# Reading a nanobody interface on acetolactate synthase

The target is an alphaproteobacterial acetolactate synthase, possibly a single domain of it: MSAVFCFSVHSEPSPSALPRVLEVFAHRGYVPERCHARLEGRDGQELAIEVQLGGLDPAEAERLAKRLERIVTVDAVLWTEKKRCLVPSSPS

The starting binder is a 125-residue nanobody: QVQLVESGGGSVQAGGSLRLSCAASGNILSFYAMGWFRQGPGKEREGVASIKTLTGYTYYTDSVKGRFTISQDNAKNTIYLQMNSLKPEDTAMYFCAGPTLKGPGHLEPERYDYWGRGTQVTVSS

Structure prediction before any mutation:
């Protein structure tokens, strides 16, 4: 059973910030399971980007986080591991 | 060790303009961020404007947006604060600060390692 990794990226709100963050995952061959971006802080002066995906271990998550931190617009990256929730039976 | 020297302060009537300068003793591209702070009579030091020196991205406190502009000249290792439409409430000692470590909180004084001695700005009615 693989874990889900949640990355929280805090960045200046430039037009290129979200694409550059997503490019890090794409370049490594990952498709995020979920991605959410929002402006935060006083008058929207900060951009928060959350990316969730599985198929990692903590060492790979840390390597991705370090790559994200290299993005010049990015101020901070945090990540956490969570157990994948079992989805209740869906009508699929 | 970093030295920061402010200049350009003075007295001006409300509605006037001033430009502050802050010359750094080192390469400001290595500073991550620099900023302008101010302290009015009986008040705590507050962030006014800051700039991330590699990207040029700027942050402003609400009360100065649209009136003040922070900028940098990398060749001179200098940042500026262009202050337009000055108001009496802008009266304060203005301080230059930098560098910071990488991180959020660009208008928080505790993030900044070194400080200038300040330059006085007085705006009369």
């Amino acid at each position: 059973m693989s874990a889900v990794f949640c990355f929280s990226v805090h960045s200046e709100p430039s037009p290129s910030a979200l694409p550059r963050v997503l490019e890090v995952f794409a370049h490594r061959g990952y498709v995020p399971e979920r991605c959410h971006a929002r402006l935060e802080g006083r008058d929207g002066q900060e951009l928060a980007i959350e990316v969730q995906l599985g198929g990692l271990d903590p060492a790979e998550a840390e390597r991705l986080a370090k790559r994200l931190e290299r993005i010049v617009t990015v101020d901070a990256v945090l990540w956490t591991e969570k157990k994948r929730c079992l989805v209740p039976s869906s009508p699929s | 060790q970093v030295q920061l020297v402010e200049s350009g302060g003075g007295s001006v009537q409300a509605g006037g303009s001033l430009r502050l300068s802050c010359a750094a003793s080192g390469n400001i591209l290595s500073f991550y961020a620099m900023g302008w702070f101010r302290q009015g009579p009986g008040k705590e030091r507050e962030g006014v404007a800051s700039i991330k020196t590699l990207t040029g991205y700027t942050y402003y406190t609400d009360s100065v947006k649209g009136r003040f502009t922070i900028s940098q000249d990398n060749a001179k290792n200098t940042i500026y604060l262009q202050m337009n439409s000055l108001k009496p409430e802008d009266t304060a000692m203005y301080f230059c600060a930098g560098p910071t470590l990488k991180g959020p909180g660009h208008l928080e004084p505790e993030r900044y390692d070194y400080w200038g001695r300040g330059t006085q700005v007085t705006v009369s009615s």

Residues are numbered sequentially along each chain, with no antibody scheme. The site is largely loops and strands: the target's E12 and P13, the stretch from R42 to E46, and a run from the helical E69 to A76. It is rich in acidic side chains, with a nonpolar spot at V72.

The nanobody starts out touching it with Y32 in CDR1; K52, L54, T55, Y57 and Y59 in CDR2; K102 and H106 in CDR3; and the framework's D62 and K65. Every replacement is in the nanobody, and each mutant is compared with its parent, the best design so far. All structures here, and all gains, losses and ties, are computed estimates rather than measurements.

1. Q: Judge the T55Q mutant: does predicted binding drop? A: Yes, it drops sharply. In the parent, T55 hydrogen-bonds to the target's E12 and rests against both E12 and V72. Glutamine can hydrogen-bond too, but the mutant cannot be placed reliably on the target. Threonine's compact, branched shape probably matters as much as its polarity.

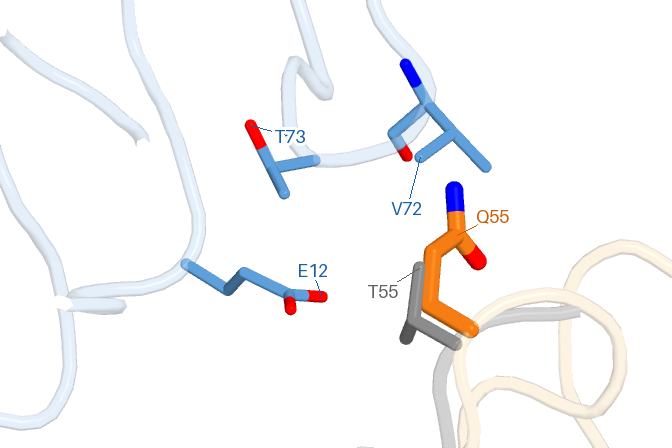
T55Q overlaid on the parent's pose near E12, V72 and T73, with the old side chain gray, the new one orange and target residues blue. Here and below, any dashes link polar atoms that lie close in one sampled model; the discussion ignores those that don't recur across predictions.

2. Q: For predicted binding, is Y59W an upgrade or a downgrade? A: A downgrade. Y59 lies against the target's Q45, and with tryptophan the binding arrangement becomes uncertain. The larger double ring may fit this surface less well.

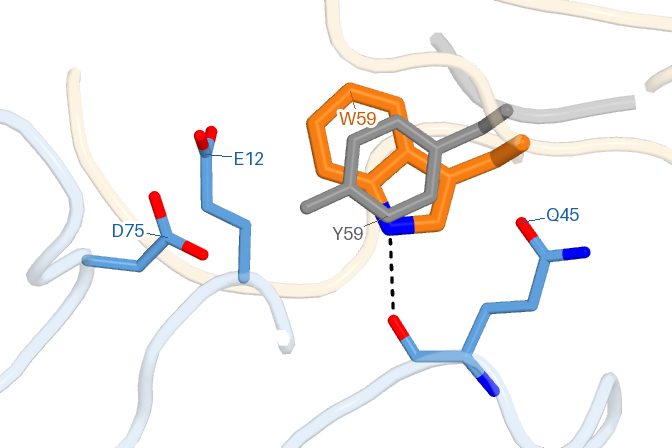
Y59W with the target's E12, Q45 and D75.

3. Q: True or false: Y59H is predicted to outperform the parent. A: False, it is expected to underperform. Histidine offers Q45 a smaller, more polar ring, and again no dependable pose emerges. Being aromatic is apparently not enough.

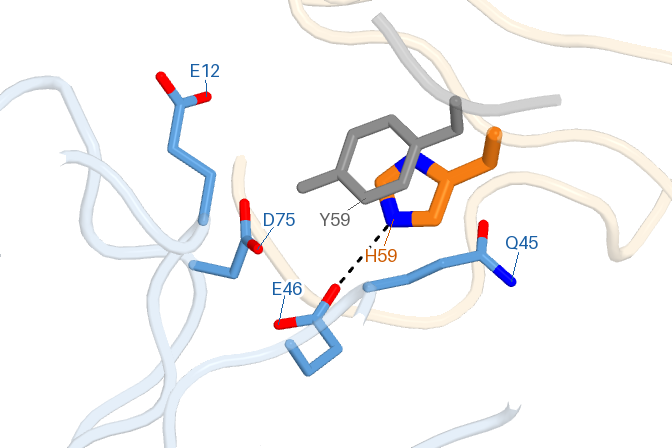
Y59H with the target's E12, Q45, E46 and D75.

4. Q: What is the expected affinity change for K52S? A: A large decrease. K52 forms salt bridges with the target's E12 and D75 and hydrogen-bonds to the backbone of T73, tying two segments of the site together. Serine is short and neutral, and the mutant has no settled position. Lysine's fit between those acids looks central.

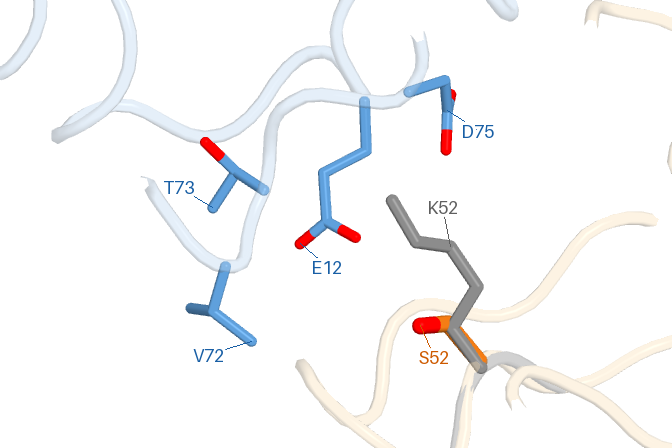
K52S overlaid on the parent's pose, with the target's E12, V72, T73 and D75.

5. Q: Claim: Y59L is a better predicted binder than the parent. Agree or disagree? A: Disagree; it is modelled as worse. Leucine is hydrophobic but lacks the flat ring that tyrosine lays against Q45, and its complex is poorly defined. The position seems to want tyrosine's particular shape.

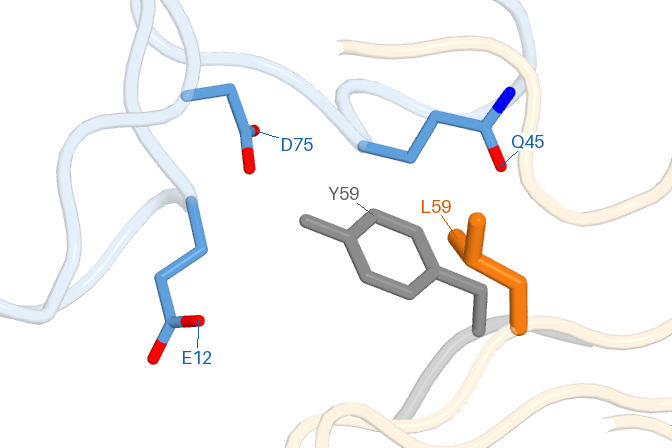
Y59L with the target's E12, Q45 and D75.

6. Q: Briefly: P104I and predicted binding? A: It improves. In CDR3, P104 only grazes the target's D75 and A76, whereas isoleucine packs against H10, on a strand. The branched hydrocarbon plausibly covers surface that proline misses, though removing proline may also relax the loop. P104I is carried forward into the new parent.

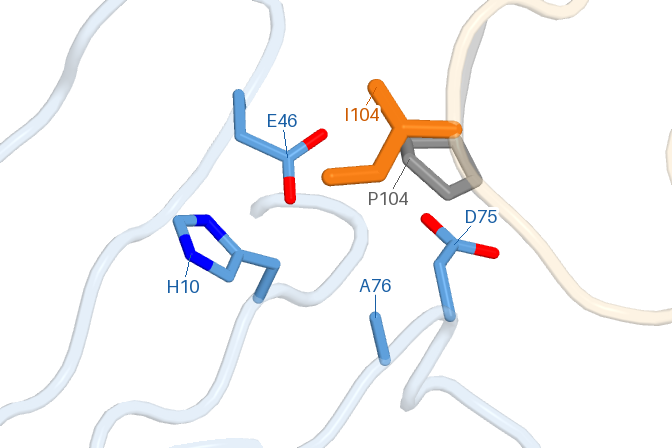
P104I with the target's H10, E46, D75 and A76.

7. Q: Judge the Y32W mutant: does computed binding drop? A: Yes, steeply. Y32 in CDR1 donates a hydrogen bond to the target's D75. Tryptophan removes the hydroxyl and adds bulk, and no trustworthy complex results. Either change could be responsible; this mutant cannot separate them.

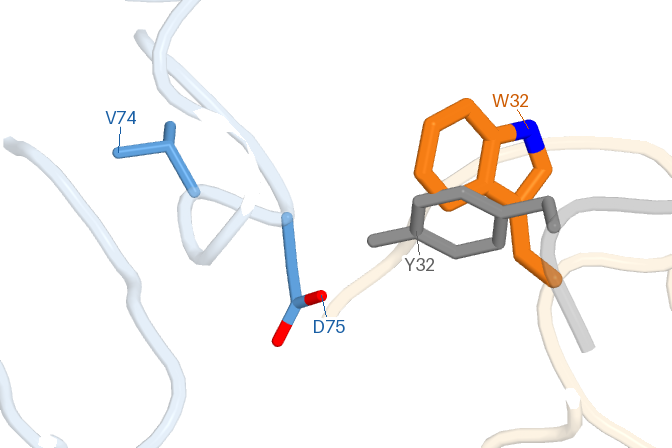
Y32W with the target's V74 and D75.

8. Q: Is T55H a predicted upgrade or downgrade? A: A major downgrade. Histidine puts a ring where threonine's hydroxyl and methyl serve the target's E12 and V72, and the nanobody's placement turns doubtful. As with glutamine, a larger polar group seems unable to do both jobs.

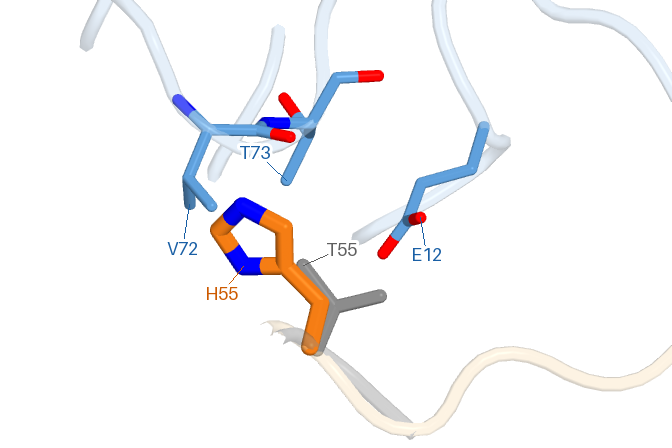
T55H overlaid on the parent's pose, with the target's E12, V72 and T73.

9. Q: True or false: Y57T would beat the parent in predicted binding. A: False, it would fall far behind. Y57 packs against the target's E12 and P13, and aromatic rings are good partners for proline. Threonine keeps a hydroxyl but yields no convincing pose, suggesting that the broad ring is what counts.

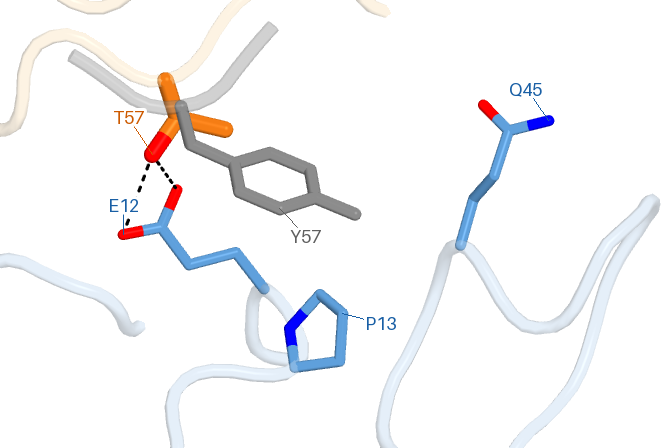
Y57T with the target's E12, P13 and Q45.

10. Q: What affinity change is expected for L54Y? A: A steep decrease. L54 makes a simple hydrophobic contact with the target's V72. With tyrosine, it is unclear where the nanobody sits. A longer, rigid side chain with a polar tip may be a poor match for this small greasy patch.

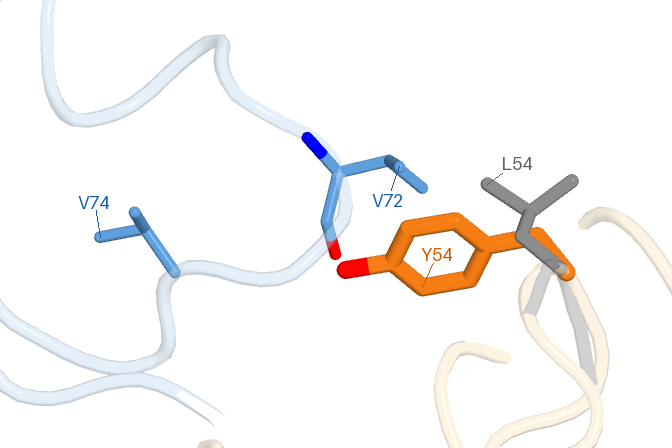
L54Y overlaid on the parent's pose, with the target's V72 and V74.

11. Q: Claim: K102L binds better than the parent in prediction. Agree or disagree? A: Disagree; it is predicted to be far worse. In this parent, K102 hydrogen-bonds to the target's backbone at E69, I71 and V74 and leans on D75. Carbonyls exposed at the end of a helix are natural partners for lysine's amine. Leucine has nothing to donate, which probably explains why no firm pose is found.

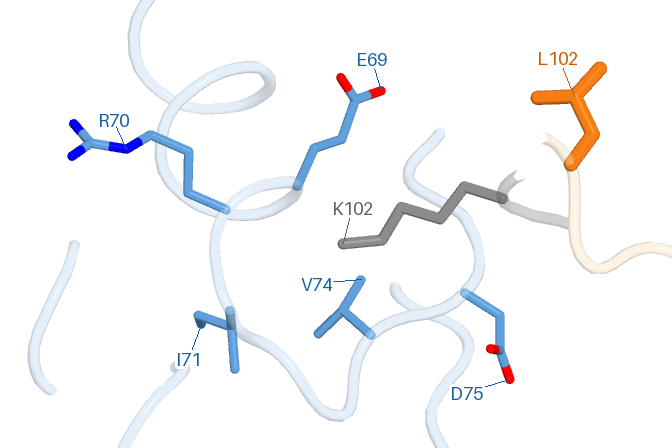
K102L overlaid on the parent's pose, with the target's E69, R70, I71, V74 and D75.

12. Q: Briefly: K52N and modelled binding? A: It is badly impaired. Asparagine can donate hydrogen bonds, but it is too short and too neutral to reproduce lysine's salt bridges with the target's E12 and D75. Like serine, it leaves the complex unresolved, so polarity alone seems insufficient.

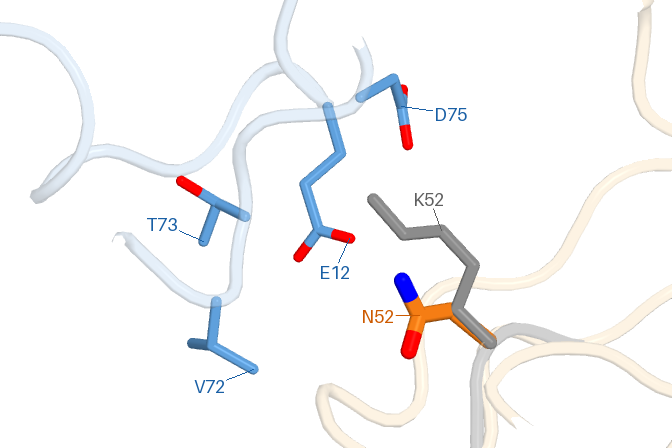
K52N overlaid on the parent's pose, with the target's E12, V72, T73 and D75.

13. Q: Judge the S30D mutant: does predicted binding drop? A: No, it climbs. Neither serine nor aspartate at this CDR1 position keeps a steady hold on the target, so the contacts do not explain the gain. An effect on the loop's shape is possible. S30D joins P104I in the parent.

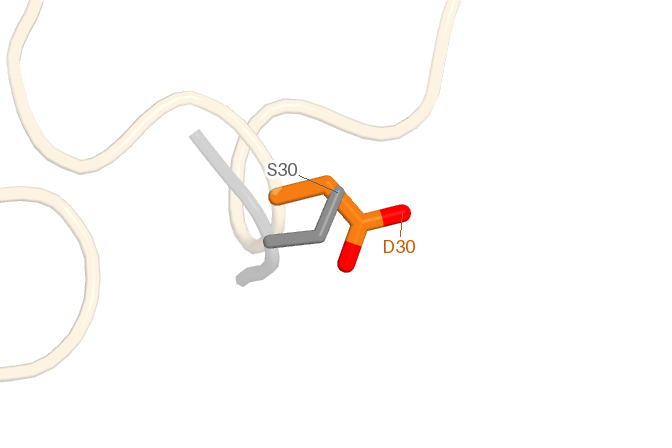
S30D, with no target residue near enough to draw.

14. Q: For modelled binding, is P99G an upgrade or a downgrade? A: A large upgrade. Position 99, at the start of CDR3, makes no lasting target contact as proline or glycine. Glycine allows backbone angles that proline forbids, so the loop may settle more comfortably, but that is conjecture. The hydrogen bond from Y32 to the target's D75 disappears, so this design evidently manages without it. The parent now carries S30D+P99G+P104I.

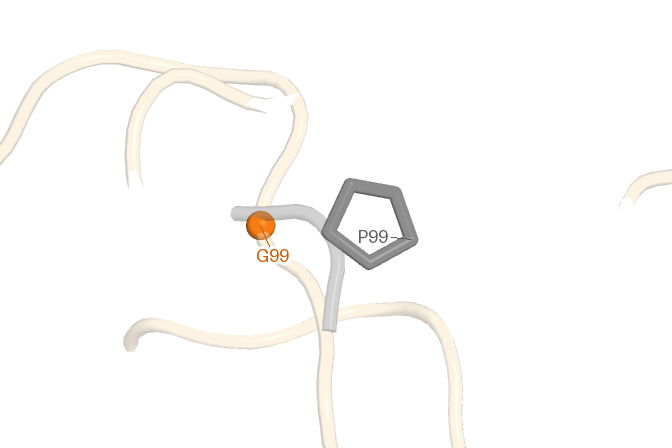
P99G, which has no target residue close enough to show.

15. Q: True or false: K52R is expected to outperform the parent. A: False, it is predicted to do far worse. Arginine keeps the salt bridges to the target's E12 and D75, but its backbone hydrogen bond goes to V72 instead of T73. Y32 gains bonds to D75 and the V74 backbone, while K102 loses its bond to the I71 backbone and H106 stops packing on D75. The bulkier head group seems to unsettle its neighbours. Taken with serine and asparagine, this suggests that geometry matters along with charge.

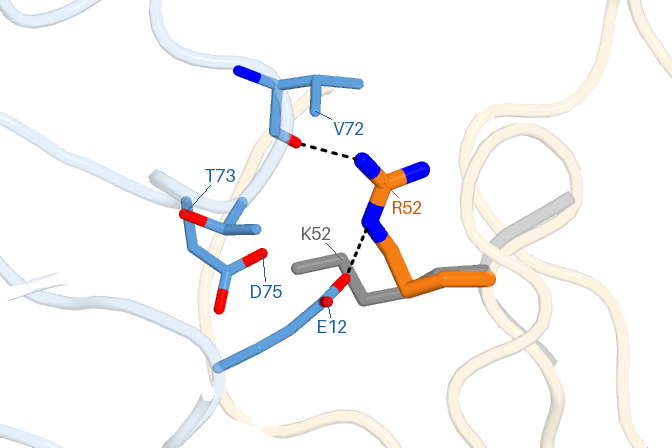
K52R with the target's E12, V72, T73 and D75.

16. Q: What is the expected affinity change for I104V? A: None to speak of. I104 in this parent touches the target's H10 and D75, while valine, a carbon shorter, keeps only H10. That suggests H10 is the more useful contact. The parent retains isoleucine.

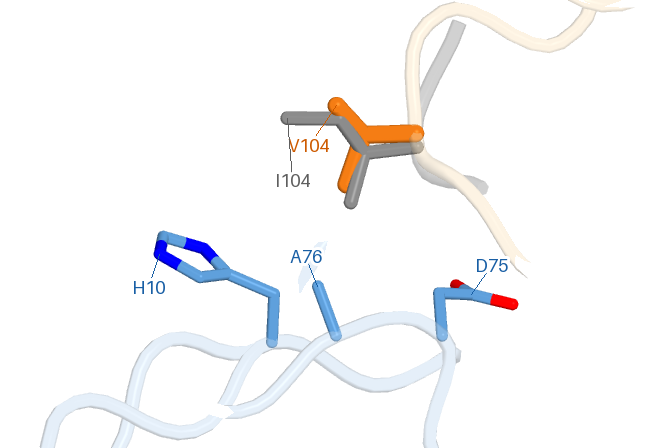
I104V with the target's H10, D75 and A76.

17. Q: Claim: Y59R is a better predicted binder than the parent. Agree or disagree? A: Disagree; it is computed to be much worse. Arginine still packs on the target's Q45 and adds a salt bridge to E46. Y32 bonds to D75 again, Y57 bonds to the Q45 backbone, and K52 packs on E12. However, K102 loses the I71 backbone, and H106 loses both its hydrogen bond and its packing with D75. The new contacts apparently fail to make up for the loosened CDR3.

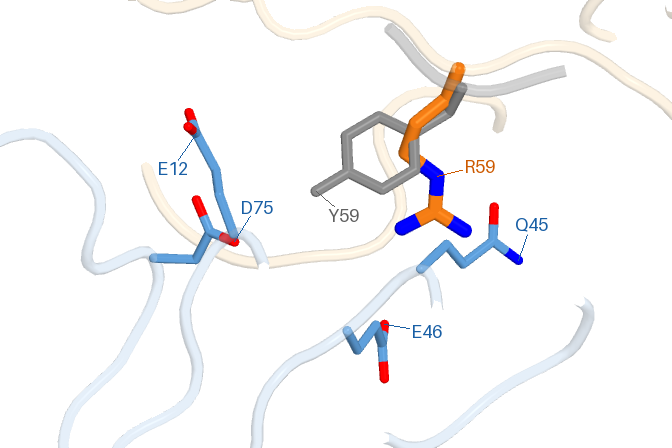
Y59R with the target's E12, Q45, E46 and D75.

18. Q: Briefly: T55G and predicted binding? A: It is heavily impaired. Glycine gives up threonine's contacts with the target's E12 and V72. K52 gains packing on E12, but D62 loses a salt bridge to R42, and K102 its bond to the I71 backbone. With larger side chains also faring badly, threonine looks closely matched to this spot.

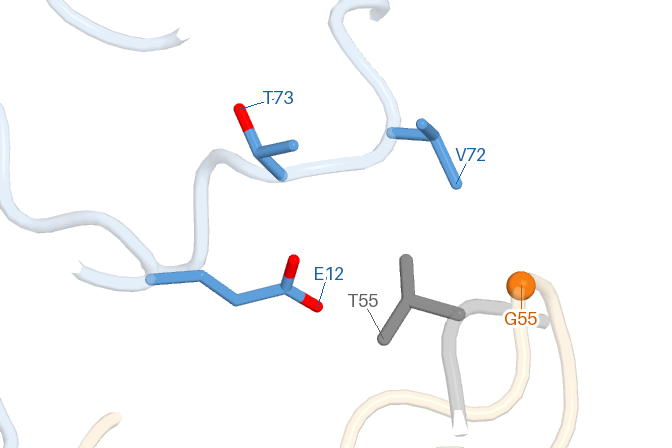
T55G with the target's E12, V72 and T73.

The best design is S30D+P99G+P104I, predicted to bind far better than the start and with a confidently modelled interface: QVQLVESGGGSVQAGGSLRLSCAASGNILDFYAMGWFRQGPGKEREGVASIKTLTGYTYYTDSVKGRFTISQDNAKNTIYLQMNSLKPEDTAMYFCAGGTLKGIGHLEPERYDYWGRGTQVTVSS

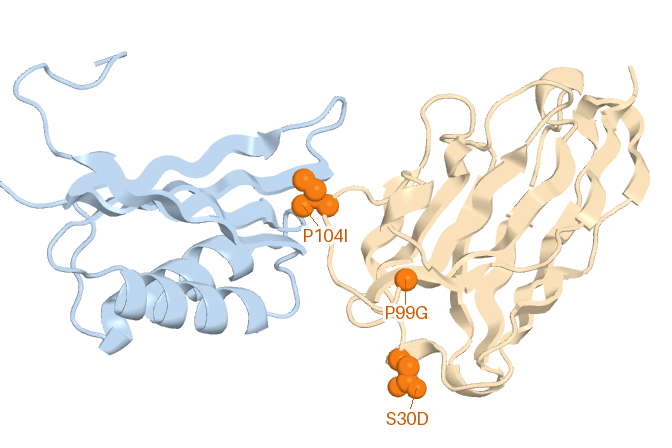
The whole final complex, with the target pale blue, the binder pale orange and the side chains changed from the start as orange spheres.

So what does this target want? The predictions favor two lysines as anchors: K52 between the target's E12 and D75, and K102 against the backbone of E69, I71 and V74. Around them, CDR2 does best with a small, branched, hydrogen-bonding T55 at E12 and V72, an aliphatic L54 on V72, and tyrosine rings at 57, on E12 and P13, and at 59, on Q45. H106 bonds to D75, and the framework's D62 and K65 pair with R42 and D43, though none of those three was varied.

The predicted gains lie outside that core: a branched hydrophobic residue at 104 to reach H10, with isoleucine and valine about equal, plus glycine at 99 and aspartate at 30, neither in steady contact with the target.

The predictions argue against resizing the CDR2 contact residues, putting tryptophan at 32 or neutralizing either anchor lysine. They also discourage treating this acidic site as an invitation to arginine: at both 52 and 59 it forms salt bridges, yet CDR3 loses contacts and predicted binding falls sharply.